# Antibody variants against a FaeA-like protein

This site on the FaeA-like protein of Erwiniaceae posed a mixed chemical problem: charged side chains, small nonpolar groups and exposed backbone lay close together. An antibody Fv had to cover them without stranding polar groups away from water. All structures and binding outcomes here came from computational prediction of the interface, and none was measured.

Target sequence: MRDNCIKNAKRKISVDKVIRAINEFFEESGSNNASSISASTRDIANRSELSIYNARHILIKLEQEGVITSFKKENSKSLYWNKTGAFKG

Starting Fv: VH: QVQLVQSGAEVKKPGSSVKVSCKASGYTLDSYNASWVRQAPGQGLEYLGIIFTLLESTNYNEKFKGRVTITADKSTSTAYMELSSLRSEDTAVYYCARDIVKRGKYEGAMGVWGQGTMVTVSS VL: DVVMTQSPLSLPVTLGQPASISCRSSQSLLDSNGKTYLYWFQQRPGQSPRRLIYEVSNRDSGVPDRFSGSGSGTDFTLKISRVEAEDVGVYYCMQELNGTYTFGQGTKLEIK

Predicted complex (target, then binder):
Amino acid sequence: MRDNCIKNAKRKISVDKVIRAINEFFEESGSNNASSISASTRDIANRSELSIYNARHILIKLEQEGVITSFKKENSKSLYWNKTGAFKG
Amino acid sequence: QVQLVQSGAEVKKPGSSVKVSCKASGYTLDSYNASWVRQAPGQGLEYLGIIFTLLESTNYNEKFKGRVTITADKSTSTAYMELSSLRSEDTAVYYCARDIVKRGKYEGAMGVWGQGTMVTVSS
Amino acid sequence: DVVMTQSPLSLPVTLGQPASISCRSSQSLLDSNGKTYLYWFQQRPGQSPRRLIYEVSNRDSGVPDRFSGSGSGTDFTLKISRVEAEDVGVYYCMQELNGTYTFGQGTKLEIK
Repeated sequence: MRDNCIKNAKRKISVDKVIRAINEFFEESGSNNASSISASTRDIANRSELSIYNARHILIKLEQEGVITSFKKENSKSLYWNKTGAFKG
Repeated sequence: QVQLVQSGAEVKKPGSSVKVSCKASGYTLDSYNASWVRQAPGQGLEYLGIIFTLLESTNYNEKFKGRVTITADKSTSTAYMELSSLRSEDTAVYYCARDIVKRGKYEGAMGVWGQGTMVTVSS
Repeated sequence: DVVMTQSPLSLPVTLGQPASISCRSSQSLLDSNGKTYLYWFQQRPGQSPRRLIYEVSNRDSGVPDRFSGSGSGTDFTLKISRVEAEDVGVYYCMQELNGTYTFGQGTKLEIK
């Protein structure tokens, strides 16, 4: 009966972890010298203490909402992510 | 192409609340964001807040925090803005707007606008 | 809080002549990701606002190429190379920084 409530609460916690990880990554890396900073899916997963699979699913949902965007770097297996103007840390 | 259709005009008394709806129509939408902006007669545009349905989060203009509540119904692709404790200075046209995201690429804020909803607050 | 200041607030222009609208922010709009989220909107009489420009200089689909945006940091400009009758209306700049939005006061463009 309460499976949906528990699942929603766990998902919200995981989303908050990912948002915090993104914010911390860009605050630590985003400085006067950084011209093109992006976080890999692995970077975000490690910082958020989530599996890469779980982190990737959340990142795709955030991209659908427009708060982040993705791209692939040449010769990389990982997607890289950048925040947008809609992102609020 | 997405269109935003808002509920009809409202006349309210001071101290009451109003709830304006904004329905996204077009292709099936699993989630969408919705920004709310108002314009008093003869005045400029004023941001109220935004909802991100997938994040289940809202962001409000501090001026209206405590009086504005933005919600969404994902199953009907409809966002709602409720403004409480209405005063005469809340008389305005209220607009909803949606950010543009194409194939996962963010193409900026408020790219699609609703037709507006006139809310008149008078005794 | 970021304050957006437009000038002029009223802009009478002769048909076929250029027009220029300035927008200044109280702080730099350069985001930590290297991008600047500065927008321009047009509101024709009796209509909803319409976005013309996103990210300083990108025109939306269907916006005539006589409209151009430029600027960086705190100073931004919308230019109309040859004003047409359909350009009558109020133009707003808007900033998006950290998921928060602020509009300028608007510039009313009229044909004189």

Numbering is sequential along each chain, and binder residues are labelled heavy or light. Initially, the heavy chain gathered around the helix ending at target E65 and the loop after it, while the light chain met target K83 through A86.

## 1. Light position 31

Replacing D with H at light position 31, in CDR-L1, was predicted to destabilize the complex. The aspartate had formed a salt bridge with target K83, and the candidate could not be placed reliably. In this background, a mostly neutral histidine probably could not make up for the lost charge pair.

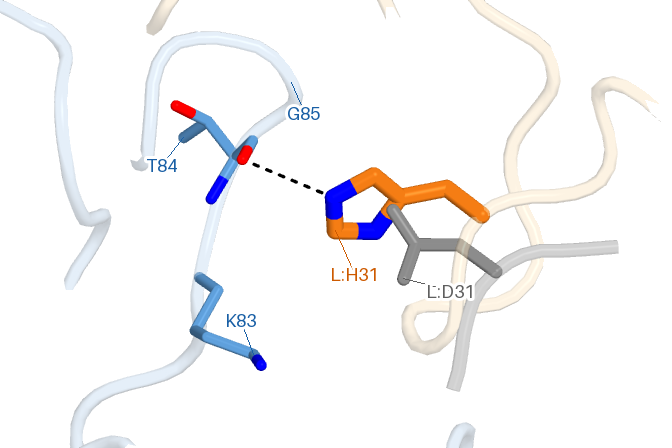
Light D to H at position 31, with the old side chain gray, the new one orange, and target K83, T84 and G85 blue. Only one of the repeated predictions is pictured each time, with dashes for its possible hydrogen bonds; the discussion ignores those that don't recur across predictions.

## 2. Heavy position 52

The candidate with F to W at heavy position 52 was predicted to bind worse. This CDR-H2 phenylalanine had rested against target E65, V67 and A86. Tryptophan gave no dependable model, though its larger ring may have been hard to accommodate among them.

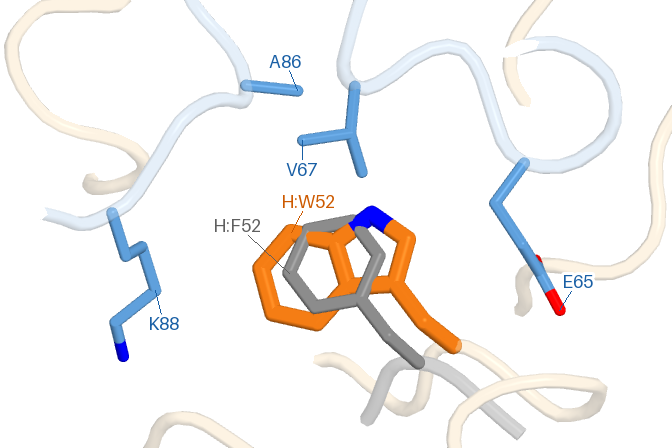
Heavy F to W at position 52, beside target E65, V67, A86 and K88.

## 3. Light position 37

Y to L at light position 37 also worsened predicted binding. The CDR-L1 tyrosine had covered target T84 and G85 and hydrogen-bonded to the G85 backbone. Leucine lacks both its reach and its hydroxyl, a plausible cost, although the new arrangement was uncertain.

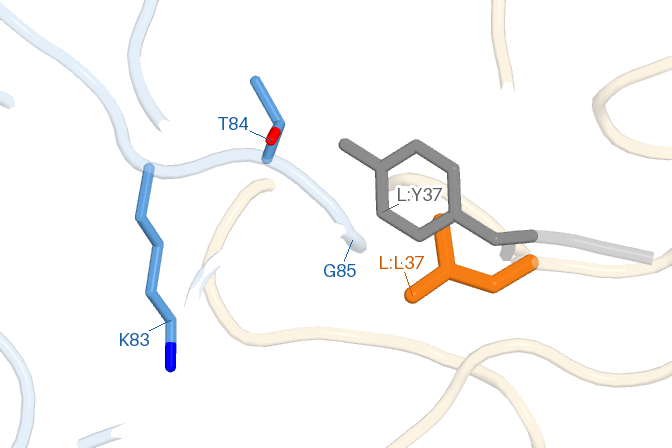
Light Y to L at position 37, laid onto the earlier pose, with target K83, T84 and G85.

## 4. Heavy position 31

A large destabilization was predicted for S to V at heavy position 31, in CDR-H1. Serine had only grazed target E65, and the candidate had no trustworthy placement. So slight a contact did not explain the loss.

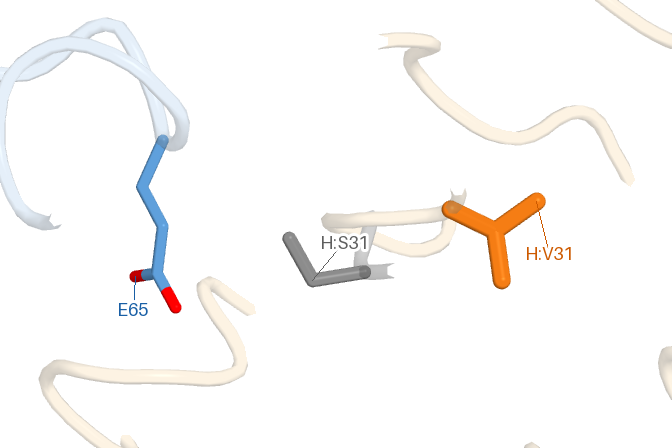
Heavy S to V at position 31, near target E65.

## 5. Light position 29

Predicted binding was essentially unchanged by L to V at light position 29. Neither side chain held a steady target contact from this CDR-L1 position, which may explain the tolerance. Heavy L55 gained contact with target K61 and a backbone hydrogen bond to target E65, but the starting design remained the running best.

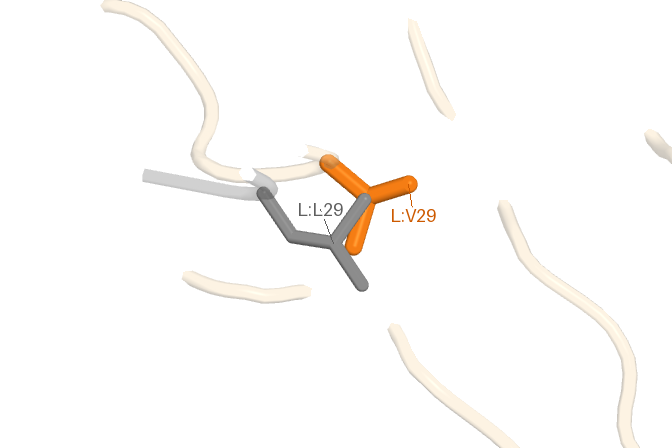
Light L to V at position 29, with no target residue near enough to draw.

## 6. Heavy position 54

With L to E at heavy position 54, the Fv was predicted to bind worse. The CDR-H2 leucine had lain against target Q64 and E65, its backbone hydrogen-bonded to the latter. The candidate's geometry was unresolved, but a charged group may have been costly to bury against this helix.

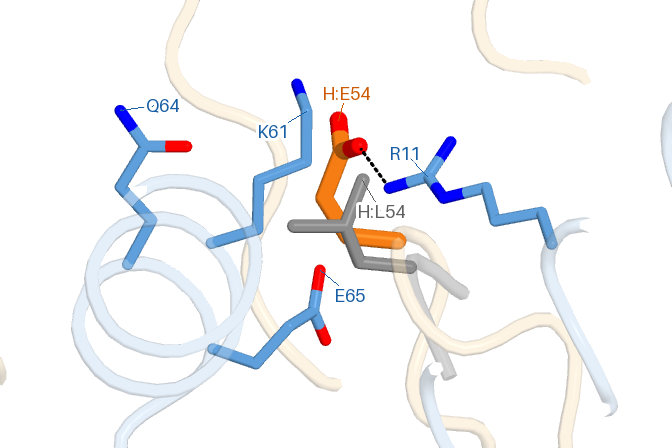
Heavy L to E at position 54, with target R11, K61, Q64 and E65.

## 7. Heavy position 55

L to W at heavy position 55 was predicted to destabilize the complex severely. Leucine had made nonpolar contacts from CDR-H2 with target L62 and V67. Tryptophan is also hydrophobic, so excess bulk was the likelier problem, though no reliable model confirmed it.

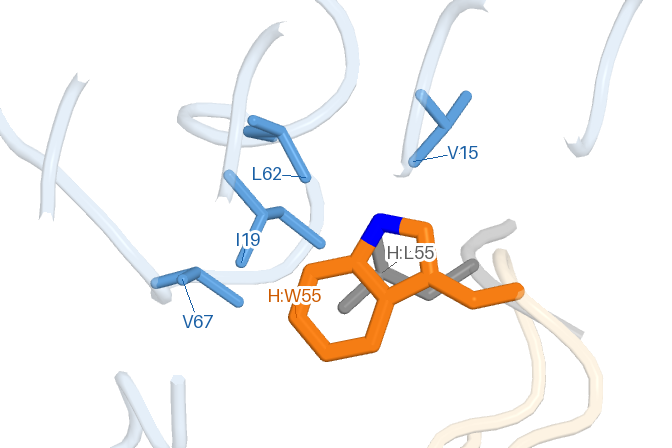
Heavy L to W at position 55, among target V15, I19, L62 and V67.

## 8. Heavy position 59

The replacement of N with W at heavy position 59, in CDR-H2, left predicted stability about level. Both residues leaned on target K88. Gains elsewhere, including heavy Y32 against target Q64, may have been offset by heavy F52 leaving target A86. The replacement was not kept.

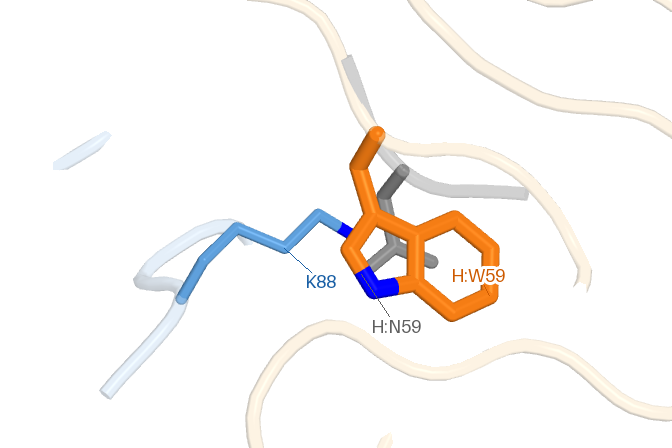
Heavy N to W at position 59, beside target K88.

## 9. Heavy position 101

V to T at heavy position 101 made little difference to predicted binding and was set aside. The CDR-H3 valine had touched target G66, whereas the more polar threonine found no lasting partner. Light Y37 switched its hydrogen bond from the backbone of target G85 to that of K83. The valine contact appeared dispensable here.

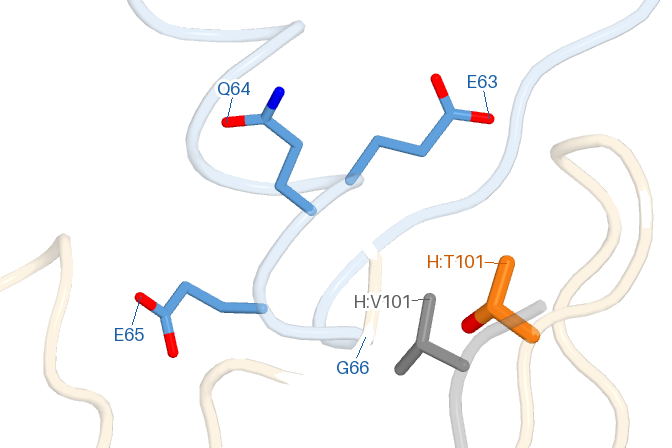
Heavy V to T at position 101, with target E63, Q64, E65 and G66.

## 10. Light position 31

The candidate carrying D to K at light position 31 was predicted to bind far worse. It removed the salt bridge partner of target K83 and yielded no credible placement. Repulsion between the lysines could explain why it fared worse than histidine.

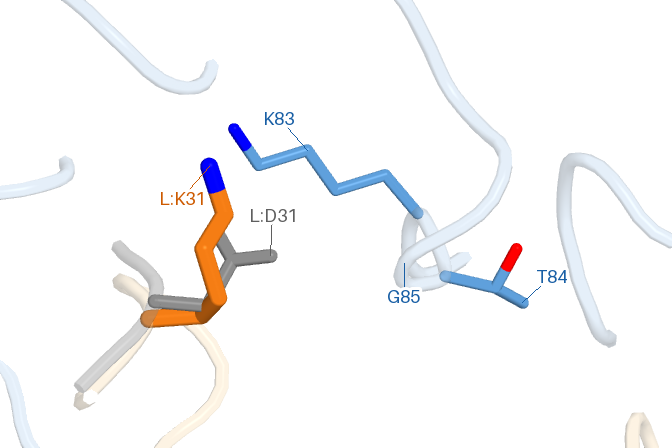
Light D to K at position 31, laid onto the earlier pose, with target K83, T84 and G85.

## 11. Heavy position 99

D to F at heavy position 99 was predicted to stabilize the complex greatly, and this candidate became the running best. The CDR-H3 aspartate had scarcely reached target A86, while phenylalanine lay against both G66 and A86. These small loop residues offer no charge to pair with, so an aromatic face probably suited them better.

Elsewhere, heavy D30 gained a salt bridge with target K61, which heavy S31 also engaged. Heavy G104 and light Y37 lost their hydrogen bonds to target T69 and G85, respectively, and heavy Y106 left target A86.

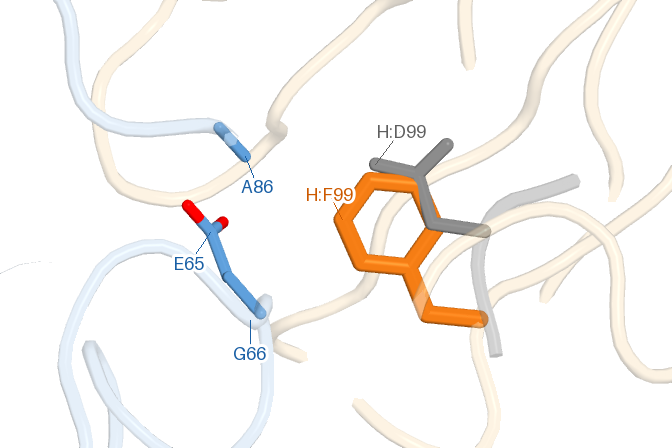
Heavy D to F at position 99, with target E65, G66 and A86.

## 12. Heavy position 33

Against the new running best, N to H at heavy position 33 was predicted to bind worse. The CDR-H1 histidine kept asparagine's hydrogen bond to the target E65 backbone and added packing there. However, heavy S31 traded its hold on target K61 for contact with E65, suggesting that the ring disturbed its own loop.

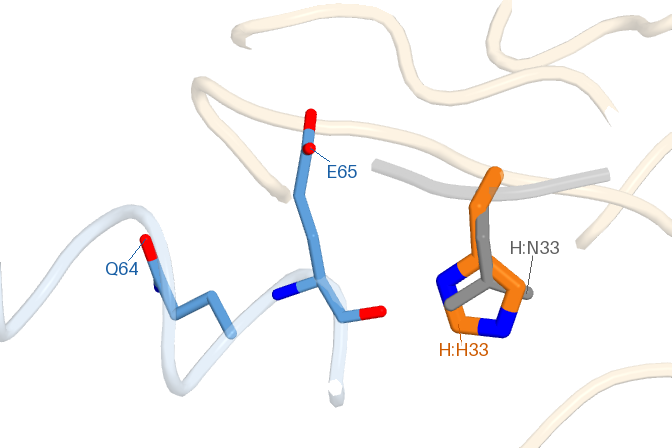
Heavy N to H at position 33, beside target Q64 and E65.

## 13. Light position 31

D to H at light position 31, now alongside heavy F99, improved predicted binding and was carried forward. In this background the aspartate had no salt bridge with target K83 and merely brushed G85. Histidine lightly touched target K83, T84 and G85, while heavy V101 gained contact with target G66 and heavy S31 lost its packing against target K61.

These faint contacts did not fully explain the gain. Still, the contrast with candidate 1 suggested that the aspartate became replaceable once its charge pair was gone.

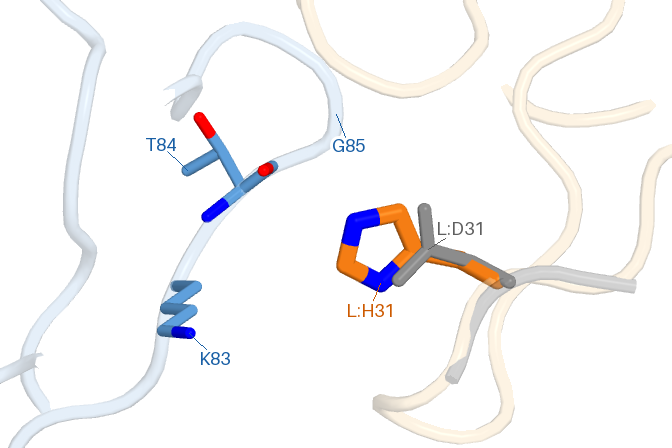
Light D to H at position 31, near target K83, T84 and G85.

## 14. Heavy position 54

Changing L to R at heavy position 54 was predicted to destabilize the complex. By now leucine was nestled among target R11, V15, K61, L62 and E65. Arginine hydrogen-bonded to target Q64 but packed only against Q64 and E65, and the salt bridge from heavy D30 to target K61 disappeared. As with glutamate, a charged side chain seemed a poor substitute for nonpolar packing.

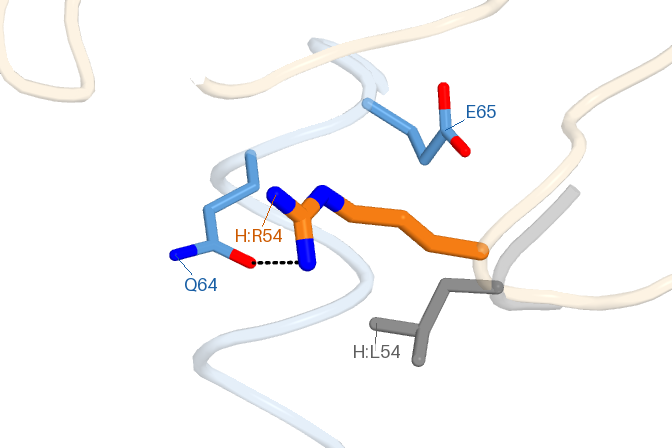
Heavy L to R at position 54, with the old binder laid onto the new pose beside target Q64 and E65.

## 15. Heavy position 52

Predicted binding fell sharply with F to N at heavy position 52. The ring had pressed against target E65 and V67, whereas asparagine only skimmed V67 and A86. The binder shifted, and heavy N33 and T53 lost their hydrogen bonds to target E65, although heavy E56 gained a salt bridge with target K12. Together with candidate 2, this suggested a need for a nonpolar group of phenylalanine's size.

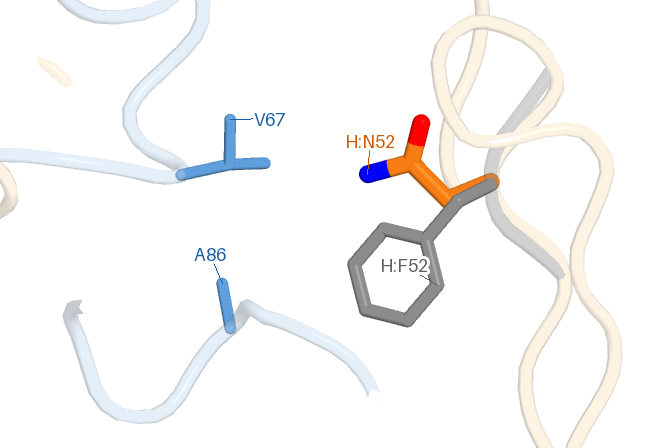
Heavy F to N at position 52, with the old binder laid onto the new pose beside target V67 and A86.

## 16. Heavy position 104

G to K at heavy position 104 was predicted to be strongly destabilizing. The glycine backbone in CDR-H3 had hydrogen-bonded to target E63 and S70, while lysine made only glancing contact with I60, E63 and Q64. Heavy F99 also lost target A86, and heavy V101 lost target E63 and G66. A side chain probably prevented the close approach or backbone shape that glycine allowed.

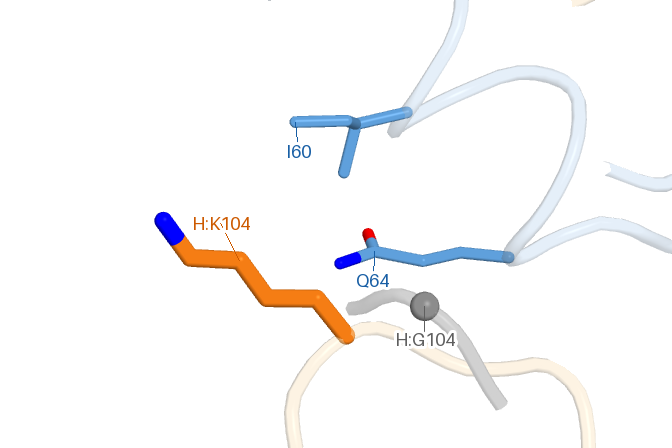
Heavy G to K at position 104, with the old binder laid onto the new pose beside target I60 and Q64.

## The resulting design and the site's preferences

Candidate 13 was the overall best, combining D to F at heavy position 99 with D to H at light position 31. It was predicted to bind far better than the start, with a confidently modelled interface.

Final Fv: VH: QVQLVQSGAEVKKPGSSVKVSCKASGYTLDSYNASWVRQAPGQGLEYLGIIFTLLESTNYNEKFKGRVTITADKSTSTAYMELSSLRSEDTAVYYCARFIVKRGKYEGAMGVWGQGTMVTVSS VL: DVVMTQSPLSLPVTLGQPASISCRSSQSLLHSNGKTYLYWFQQRPGQSPRRLIYEVSNRDSGVPDRFSGSGSGTDFTLKISRVEAEDVGVYYCMQELNGTYTFGQGTKLEIK

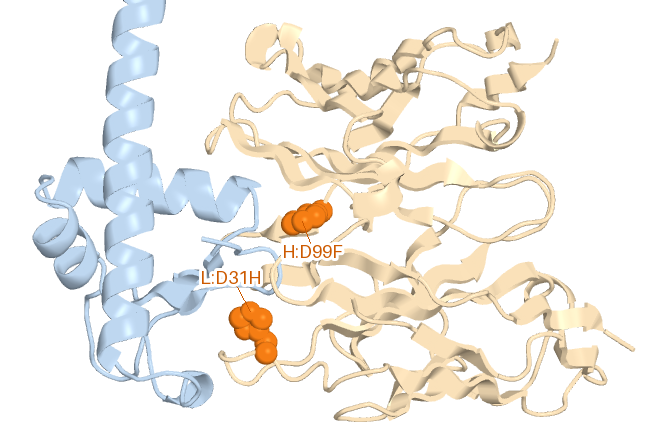
The whole final complex, with the target pale blue, the binder pale orange and side chains that differ from the start as orange spheres.

The predictions favored a nonpolar core of well-matched size: heavy F99 over target G66 and A86, heavy F52 against target E65 and V67, and heavy L54 and L55 along the target helices. Around it, they favored small residues at heavy S31 and N33, and glycine at heavy 104. Heavy N33 and T53 hydrogen-bonded to target E65, while heavy D30 and R103, neither of them varied, paired with target K61 and E63.

On the light chain, the predictions favored Y37 against target T84 and G85. Light position 31 did better with aspartate while it paired with target K83, and with histidine once heavy F99 was present. They disfavored charge at heavy 54, tryptophan at heavy 52 or 55, asparagine at heavy 52, and lysine at heavy 104 or light 31.